Biochemist: The target is peptide methionine sulfoxide reductase from Alphaproteobacteria. Which part of it are we looking at?

Structural biologist: A patch of strands and neighbouring loops, where aromatic side chains lie among arginines and acidic residues.

Biochemist: Here is the target sequence: MNAFLDALDRLPVGYSEGLYRGTRWAVTLSASSDERRRWLWGEELGGAGRVSFNLYMLESGPALRPCEMPAEDVVAFVLGYEPEDAQPAEAVR

And the starting minibinder, 89 residues long: GFSFEDVFKYFGPAELFQFKSMQEGIEQYAEEEDDEALAEMLDLMTDFFDEMLDRLSRRGIISERERRRLRRMFRFLFIDLYEELLRRR

The two are predicted to dock like this:
């Protein structure tokens, strides 16, 4: 949980694109104004991969709720996703 | 009327999956008899729908009067859900 939260804290809030396990992904990380809830939606560009979860900050501690996928896949994605400053359209053109 | 399903037709799949995940969490905490977490999750779901209704109002899809009415209706429905989950025990 601590490594997951640390990695999540390093991701940009809002829309980003980046790499996960050698493929490109579009990710949107959102947070409620009181930060009690964070949620993520990711889609593999040019593929069928998807990642989605809610994270709730309860009195008892953080609660990770994946959206129809295994928790270990969510954790692996957040730990391994590398958002990029690179602009692929500029690199190609 | 404007229903739960009507809300999601104005948003993408991310909001639908978010809602489904909240429902699963609520059911889990109800089954575990974790009343504090259950109440927190229902409060978070209330905030989720308040934000969605506010976004619909800002987009001109519903009026401010409709937003207030729907907000009260959803809050009633969440209270009824809470009572129903406790009754299942």
């Amino acid at each position: 949980m601590n490594a997951f939260l640390d990695a999540l804290d390093r991701l940009p809030v809002g829309y980003s694109e980046g790499l996960y396990r050698g493929t490109r992904w579009a990710v949107t990380l959102s947070a409620s104004s009181d930060e009690r809830r964070r949620w993520l939606w990711g889609e593999e560009l040019g593929g069928a991969g998807r990642v989605s979860f809610n994270l709730y900050m309860l009195e008892s501690g953080p609660a990770l709720r994946p959206c129809e996928m295994p928790a270990e896949d969510v954790v692996a994605f957040v730990l391994g996703y590398e958002p990029e400053d690179a602009q692929p359209a500029e690199a190609v053109r | 009327g404007f229903s739960f399903e009507d809300v999601f037709k104005y948003f993408g799949p991310a909001e639908l999956f978010q809602f489904k995940s909240m429902q699963e969490g609520i059911e889990q905490y109800a089954e575990e008899e974790d009343d504090e977490a259950l109440a927190e999750m229902l409060d978070l779901m209330t905030d989720f729908f308040d934000e969605m209704l506010d976004r619909l109002s800002r987009r001109g899809i519903i009026s401010e009067r409709e937003r207030r009415r729907l907000r009260r209706m959803f809050r009633f429905l969440f209270i009824d859900l809470y009572e129903e989950l406790l009754r299942r025990r």

Structural biologist: All the structures and binding changes here are computed, not measured, and reflect how a predictive model rates each variant's interface. Each round makes swaps in the best binder so far, the parent sequence, and is compared with it.

Biochemist: What do Ala14→Ser and Gln18→Lys do in the binder's second helix?

Structural biologist: Predicted affinity decreases. Ala14 originally rests on the target's Trp41, while Gln18 lies against target Trp39 and hydrogen-bonds to target Arg37. Lysine may be repelled by that arginine, but the variant has no reliable pose, and neither swap is isolated.

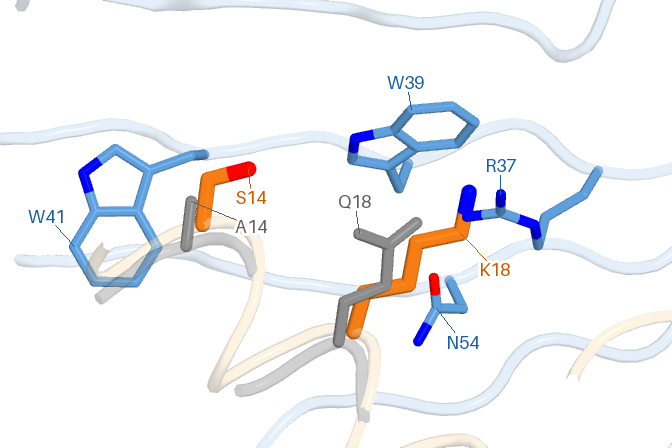
Gln18→Lys and Ala14→Ser overlaid on the parent pose, with old side chains gray, new ones orange, and target Arg37, Trp39, Trp41 and Asn54 blue. In every panel, a dashed line is a polar contact in that particular model; some don't hold up in repeat predictions, and the text doesn't count them.

Biochemist: And Tyr29→Ser in the second helix, with Glu40→Val in the third?

Structural biologist: They score far below the parent sequence. Both original residues touch the target's Leu58, and Glu40 hydrogen-bonds to the backbone of target Glu59. The variant's placement is uncertain, but shorter side chains may let go of that loop.

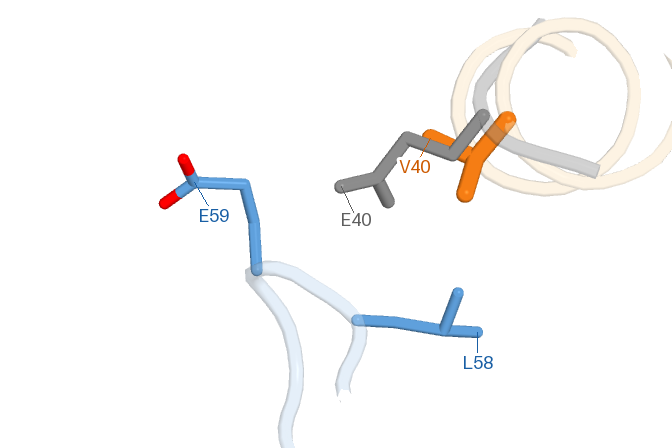
Glu40→Val overlaid on the parent pose, beside target Leu58 and Glu59.

Biochemist: What about Lys20→Asn with Leu44→Asp?

Structural biologist: That is predicted to be very damaging, with no dependable pose. Lys20 forms a salt bridge with target Glu68, and Leu44, in the third helix, leans on target Arg36 and Tyr56. Losing either the charge pair or the nonpolar packing could be responsible.

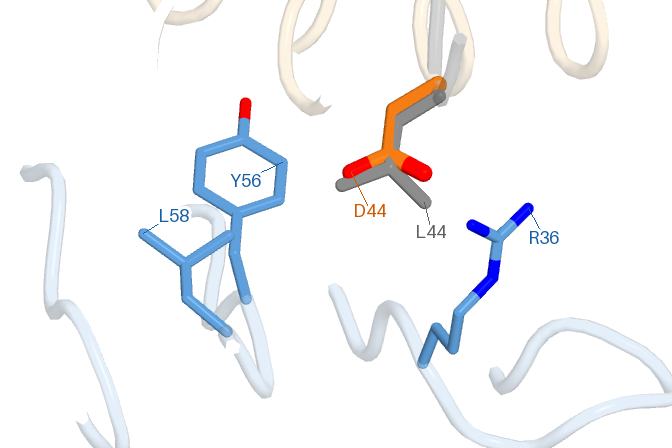
Leu44→Asp overlaid on the parent pose, near target Arg36, Tyr56 and Leu58.

Biochemist: Gln18→Met and Met41→His?

Structural biologist: Predicted affinity decreases sharply, and the binder's position is unresolved. Methionine cannot reproduce Gln18's hydrogen bond to target Arg37, and histidine may fit target Tyr56 less well than the flexible Met41 does.

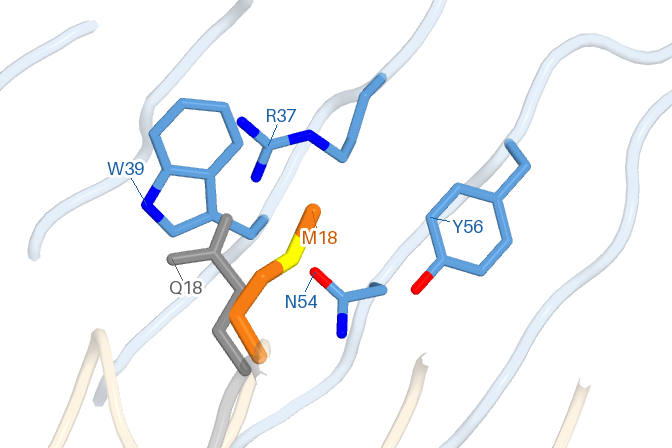
Gln18→Met overlaid on the parent pose, near target Arg37, Trp39, Asn54 and Tyr56.

Biochemist: How does Ser21→Asn fare, in the second helix?

Structural biologist: It is predicted to be advantageous and enters the parent sequence. Serine hydrogen-bonds to target Asn54 and the backbone of target Arg65. Asparagine keeps those bonds, packs against that Asn54 and adds a hydrogen bond to target Tyr56, so its longer amide probably spans these strands better. Elsewhere, Leu44 gains contact with target Arg37, while Pro13 and Ala14 ease off target Trp41 and Phe17 leaves target Glu68.

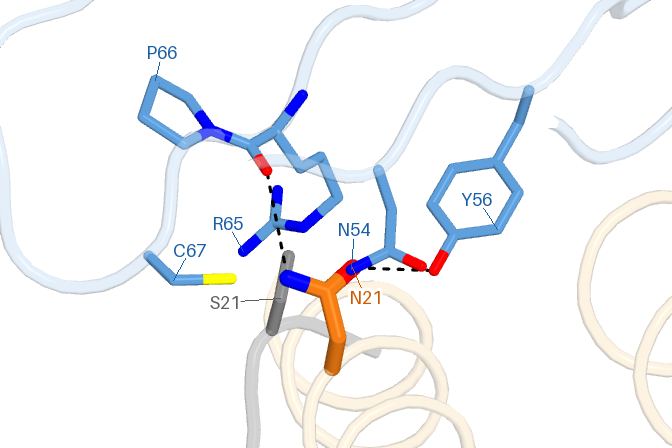
Ser21→Asn with target Asn54, Tyr56, Arg65, Pro66 and Cys67.

Biochemist: And Asp47→Asn, in the third helix?

Structural biologist: It scores below the parent sequence. The swap removes a negative charge close to target Asp34 and makes a hydrogen bond to target Arg37, so the contacts don't explain the loss. Perhaps the nearby target arginines favor an acid.

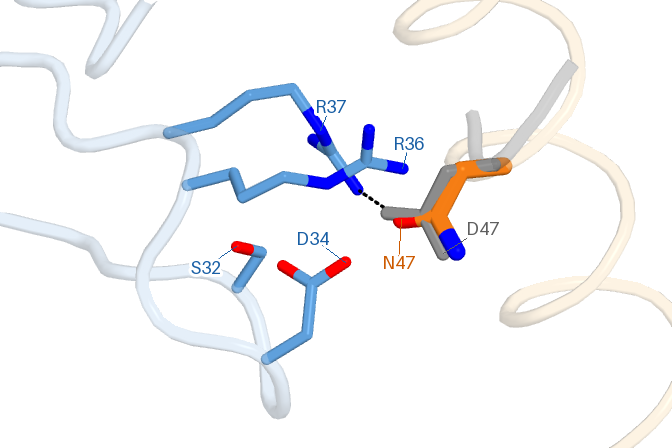
Asp47→Asn with target Ser32, Asp34, Arg36 and Arg37.

Biochemist: What happens with Gly25→Ala?

Structural biologist: Predicted affinity decreases greatly, and no clear pose emerges. Gly25, in the second helix, only grazes target Arg65. The helix may pass too close there to accommodate even a methyl group.

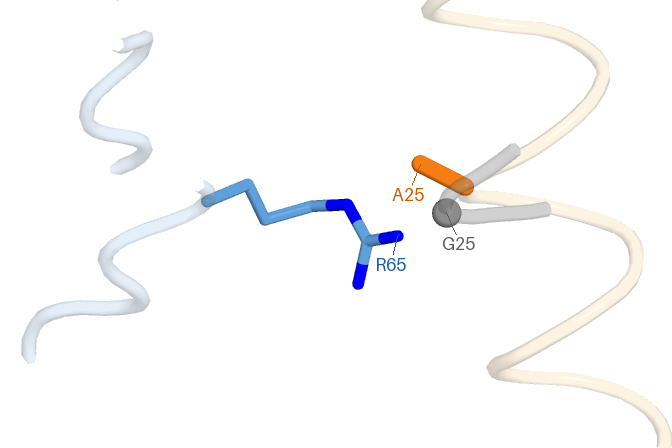
Gly25→Ala overlaid on the parent pose, beside target Arg65.

Biochemist: Met22→Leu together with Glu33→Gly?

Structural biologist: Predicted affinity increases, and both are carried forward. Leucine sits against target Tyr56 as methionine did, while binder position 33, in a loop, has no lasting target contact either way. Pro13 regains target Trp41, Phe17 regains target Glu68, and Gln18 settles against target Asn54. However, Asn21 loses its packing on that Asn54 and its bond to target Tyr56. The helix may seat better overall, but neither swap can take the credit alone.

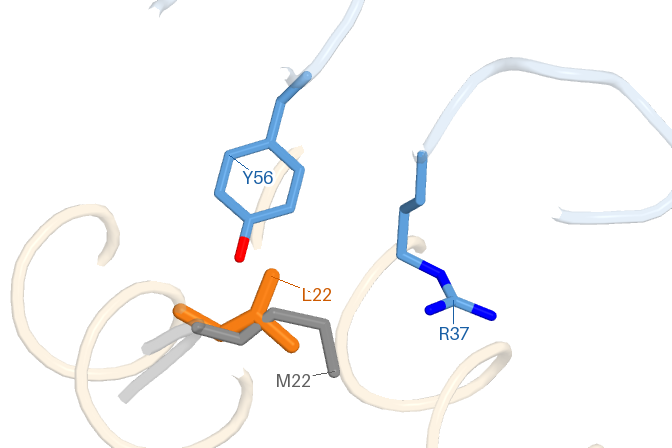
Met22→Leu with target Arg37 and Tyr56.

Biochemist: What about Gln18→Ile and Asp47→Ser?

Structural biologist: The pair is predicted to be severely damaging. In this parent sequence, target Arg37 has a hydrogen bond with Gln18 and a salt bridge with Asp47. The variant cannot be placed reliably, plausibly because that arginine loses both partners.

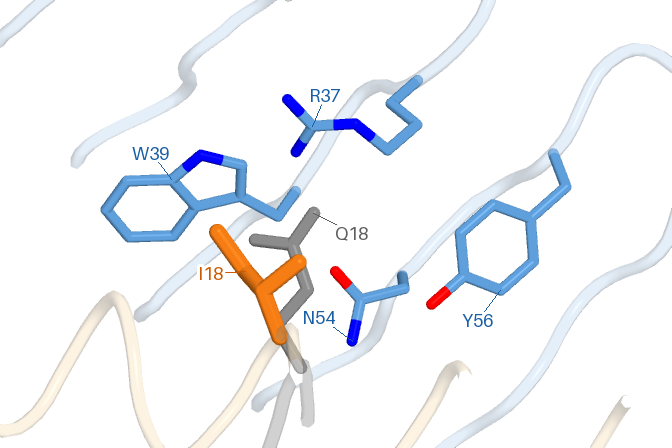
Gln18→Ile with target Arg37, Trp39, Asn54 and Tyr56.

Biochemist: Glu24→Asp with Gly25→Glu?

Structural biologist: This round scores far below the parent sequence, without a settled pose. Both original residues just brush target Arg65. An acid might seem to suit that arginine, but crowding at binder position 25 would fit both this result and the alanine one.

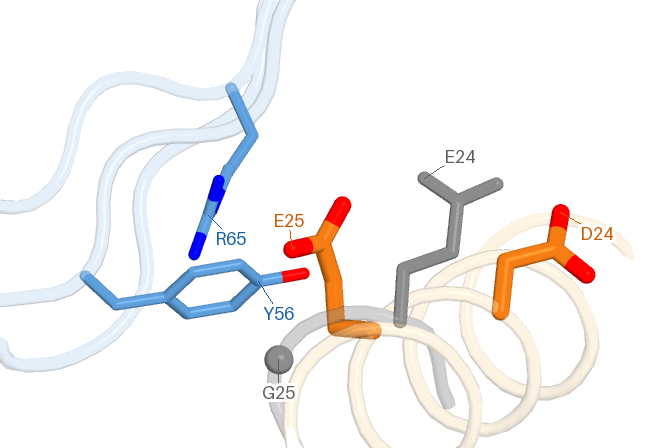
Gly25→Glu and Glu24→Asp with target Tyr56 and Arg65.

Biochemist: How about Tyr29→Leu and Glu40→Gln?

Structural biologist: Predicted affinity decreases steeply, leaving the new contacts uncertain. Glutamine would remove Glu40's like-charge encounter with target Glu59, yet any such relief is insufficient. The loop around target Leu58 may need the binder's aromatic ring, its carboxylate, or both.

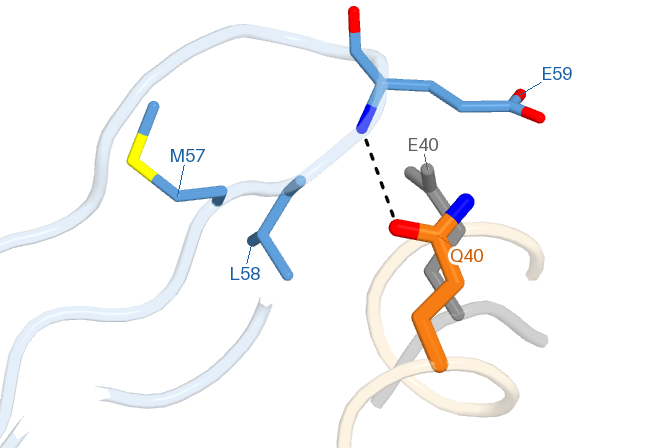
Glu40→Gln with target Met57, Leu58 and Glu59.

Biochemist: Glu24→Arg and Leu44→Val?

Structural biologist: They are predicted to be highly damaging, with no trustworthy pose. Leu44 lies across target Arg36, Arg37 and Tyr56, and valine is shorter and less suited to helices. The new arginine could also repel target Arg65.

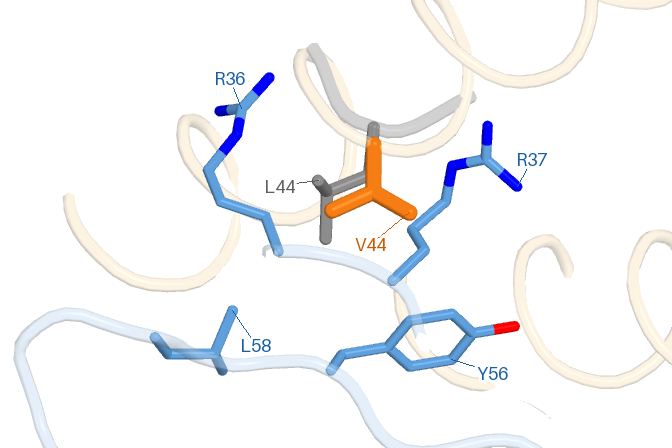
Leu44→Val overlaid on the parent pose, near target Arg36, Arg37, Tyr56 and Leu58.

Biochemist: What comes of Ala14→Ile with Glu51→Lys?

Structural biologist: A large decrease in predicted affinity, and an unresolved pose. Glu51, in the third helix, forms a salt bridge with target Arg37, so lysine probably turns attraction into repulsion. Isoleucine may also be too bulky where Ala14 skims target Trp41.

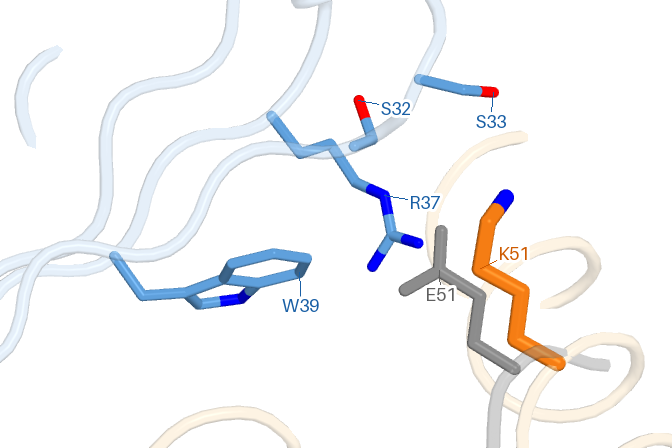
Glu51→Lys with target Ser32, Ser33, Arg37 and Trp39.

Biochemist: Gly25→Tyr and Leu44→Tyr?

Structural biologist: That variant scores far below the parent sequence and finds no convincing placement. Large rings could crowd both Gly25's approach to target Arg65 and Leu44's niche beside target Tyr56.

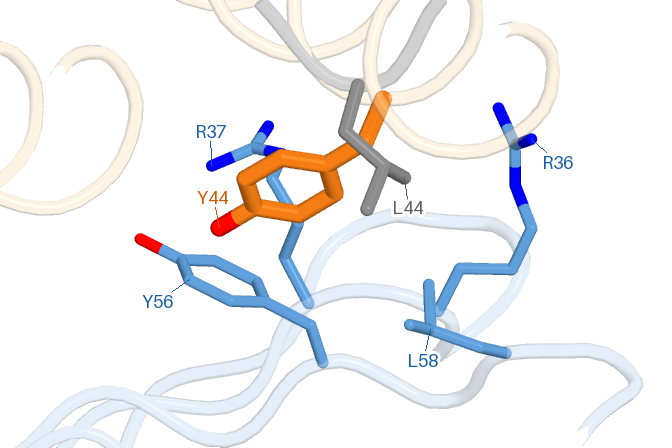
Leu44→Tyr overlaid on the parent pose, near target Arg36, Arg37, Tyr56 and Leu58.

Biochemist: And Phe48→Asp with Glu51→Asp, in the third helix?

Structural biologist: Together they are predicted to be very damaging. Phe48 rests on target Arg37. Both aspartates form salt bridges with that arginine, and Asp48 hydrogen-bonds to target Tyr56. Among other shifts, though, Gln18 loses its bond to target Arg37. The new polar contacts may not repay the cost of removing an aromatic ring and partly burying a charge.

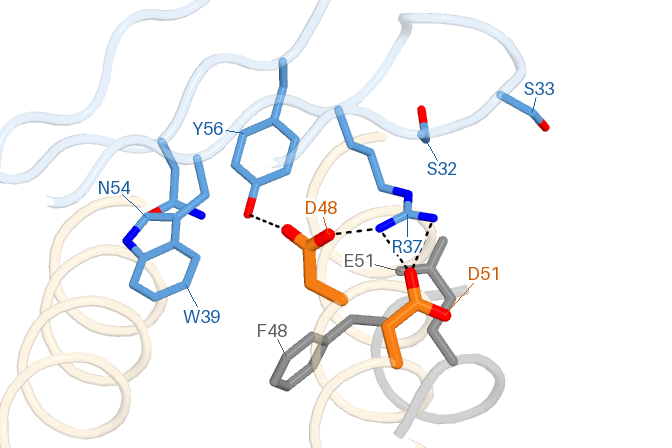
Phe48→Asp and Glu51→Asp with target Ser32, Ser33, Arg37, Trp39, Asn54 and Tyr56.

Biochemist: What does Ala14→Asp do?

Structural biologist: Predicted affinity decreases sharply. Alanine's faint contact with target Trp41 gives way to a hydrogen bond with target Trp39. Nearby packing rearranges: Pro13 leaves target Trp41, Phe17 trades target Glu68 for target Ser52, and Asn21 replaces Gln18 against target Asn54. That arrangement may suit this helix's side chains poorly.

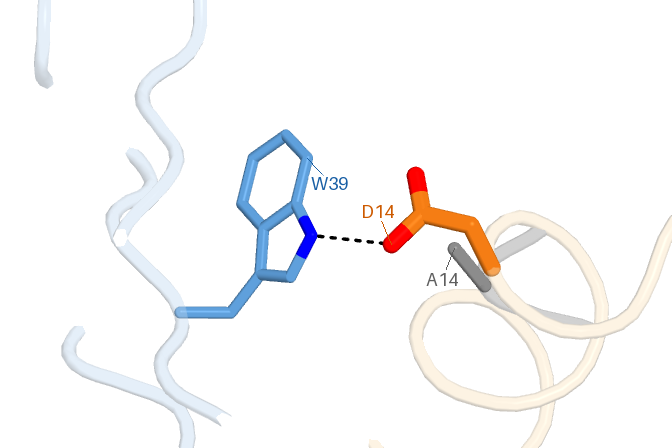
Ala14→Asp beside target Trp39, with the parent binder overlaid on the new pose.

Biochemist: Asn21→Glu with Tyr29→Leu?

Structural biologist: They score far below the parent sequence, with no firm pose. Asn21 nestles against target Tyr56 and Arg65 and hydrogen-bonds to the latter's backbone. Glutamate lacks the amide's hydrogen-bond donor, which may matter, but losing Tyr29's ring from target Leu58 could also contribute.

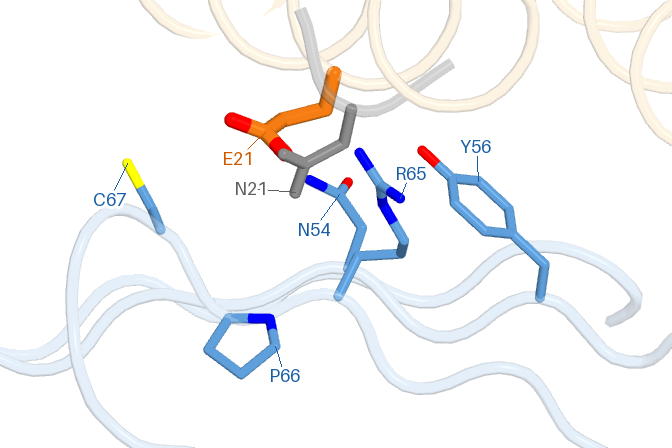
Asn21→Glu with target Asn54, Tyr56, Arg65, Pro66 and Cys67.

Biochemist: And Ala14→Asp with Phe17→Arg?

Structural biologist: Predicted affinity increases, and both swaps are kept. Phe17 touches target Trp41, Cys67 and Glu68. Arginine retains the first two, hydrogen-bonds to target Ser52 and bonds through its backbone to target Asn54. Asp14 has no persistent contact, and some packing is lost, including Phe48's on target Arg37. Since Ala14→Asp alone scores far below the same parent sequence, arginine makes the difference here, probably by combining a long packing surface with a polar tip. Its effect without Asp14 is unknown.

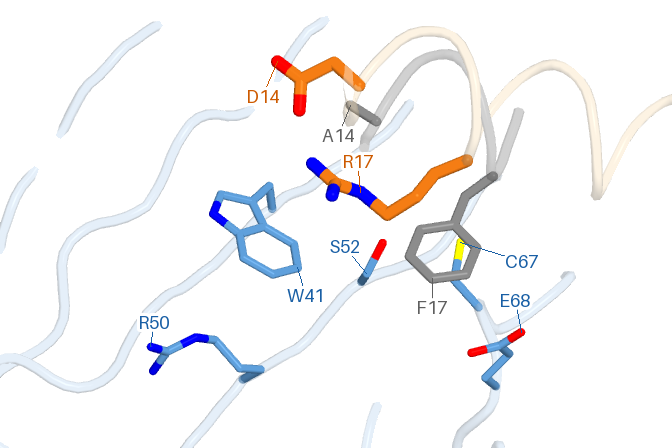
Phe17→Arg and Ala14→Asp with target Trp41, Arg50, Ser52, Cys67 and Glu68.

Biochemist: Which design comes out best overall?

Structural biologist: The one carrying Ala14→Asp, Phe17→Arg, Ser21→Asn, Met22→Leu and Glu33→Gly. It scores far above the start, and its interface is confidently predicted. Its sequence is: GFSFEDVFKYFGPDELRQFKNLQEGIEQYAEEGDDEALAEMLDLMTDFFDEMLDRLSRRGIISERERRRLRRMFRFLFIDLYEELLRRR

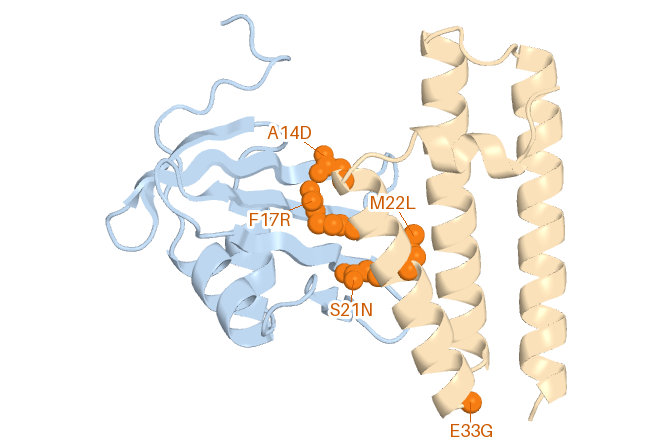
The whole final complex, with the target pale blue, the binder pale orange, and side chains that differ from the start as orange spheres.

Biochemist: So what does this target want from a binder?

Structural biologist: The predictions favor two helices that combine snug packing with well-placed polar groups. On the binder's second helix, that means Arg17, alongside Asp14, reaching target Trp41 and Ser52, Gln18 bonding to target Arg37, and Asn21 meeting the backbone of target Arg65. Lys20 and Glu24 pair with target Glu68 and Arg65, respectively, and position 25 is best left as glycine.

Nonpolar Leu22, Met41 and Leu44 cover target Tyr56, while Tyr29 and Glu40 hold the loop at target Leu58. The third helix's Asp43, Asp47 and Glu51 supply acids for target Arg36 and Arg37.

The predictions disfavor adding bulk at binder position 25, neutralizing Asp47, or introducing Asp14 while Phe17 remains. On evidence from paired swaps only, they also argue against replacing Gln18, Tyr29, Glu40 or Leu44, reversing Glu51's charge, or making Phe48 acidic. An extra hydrogen bond or salt bridge does not by itself raise predicted affinity, so judge each one together with what it displaces.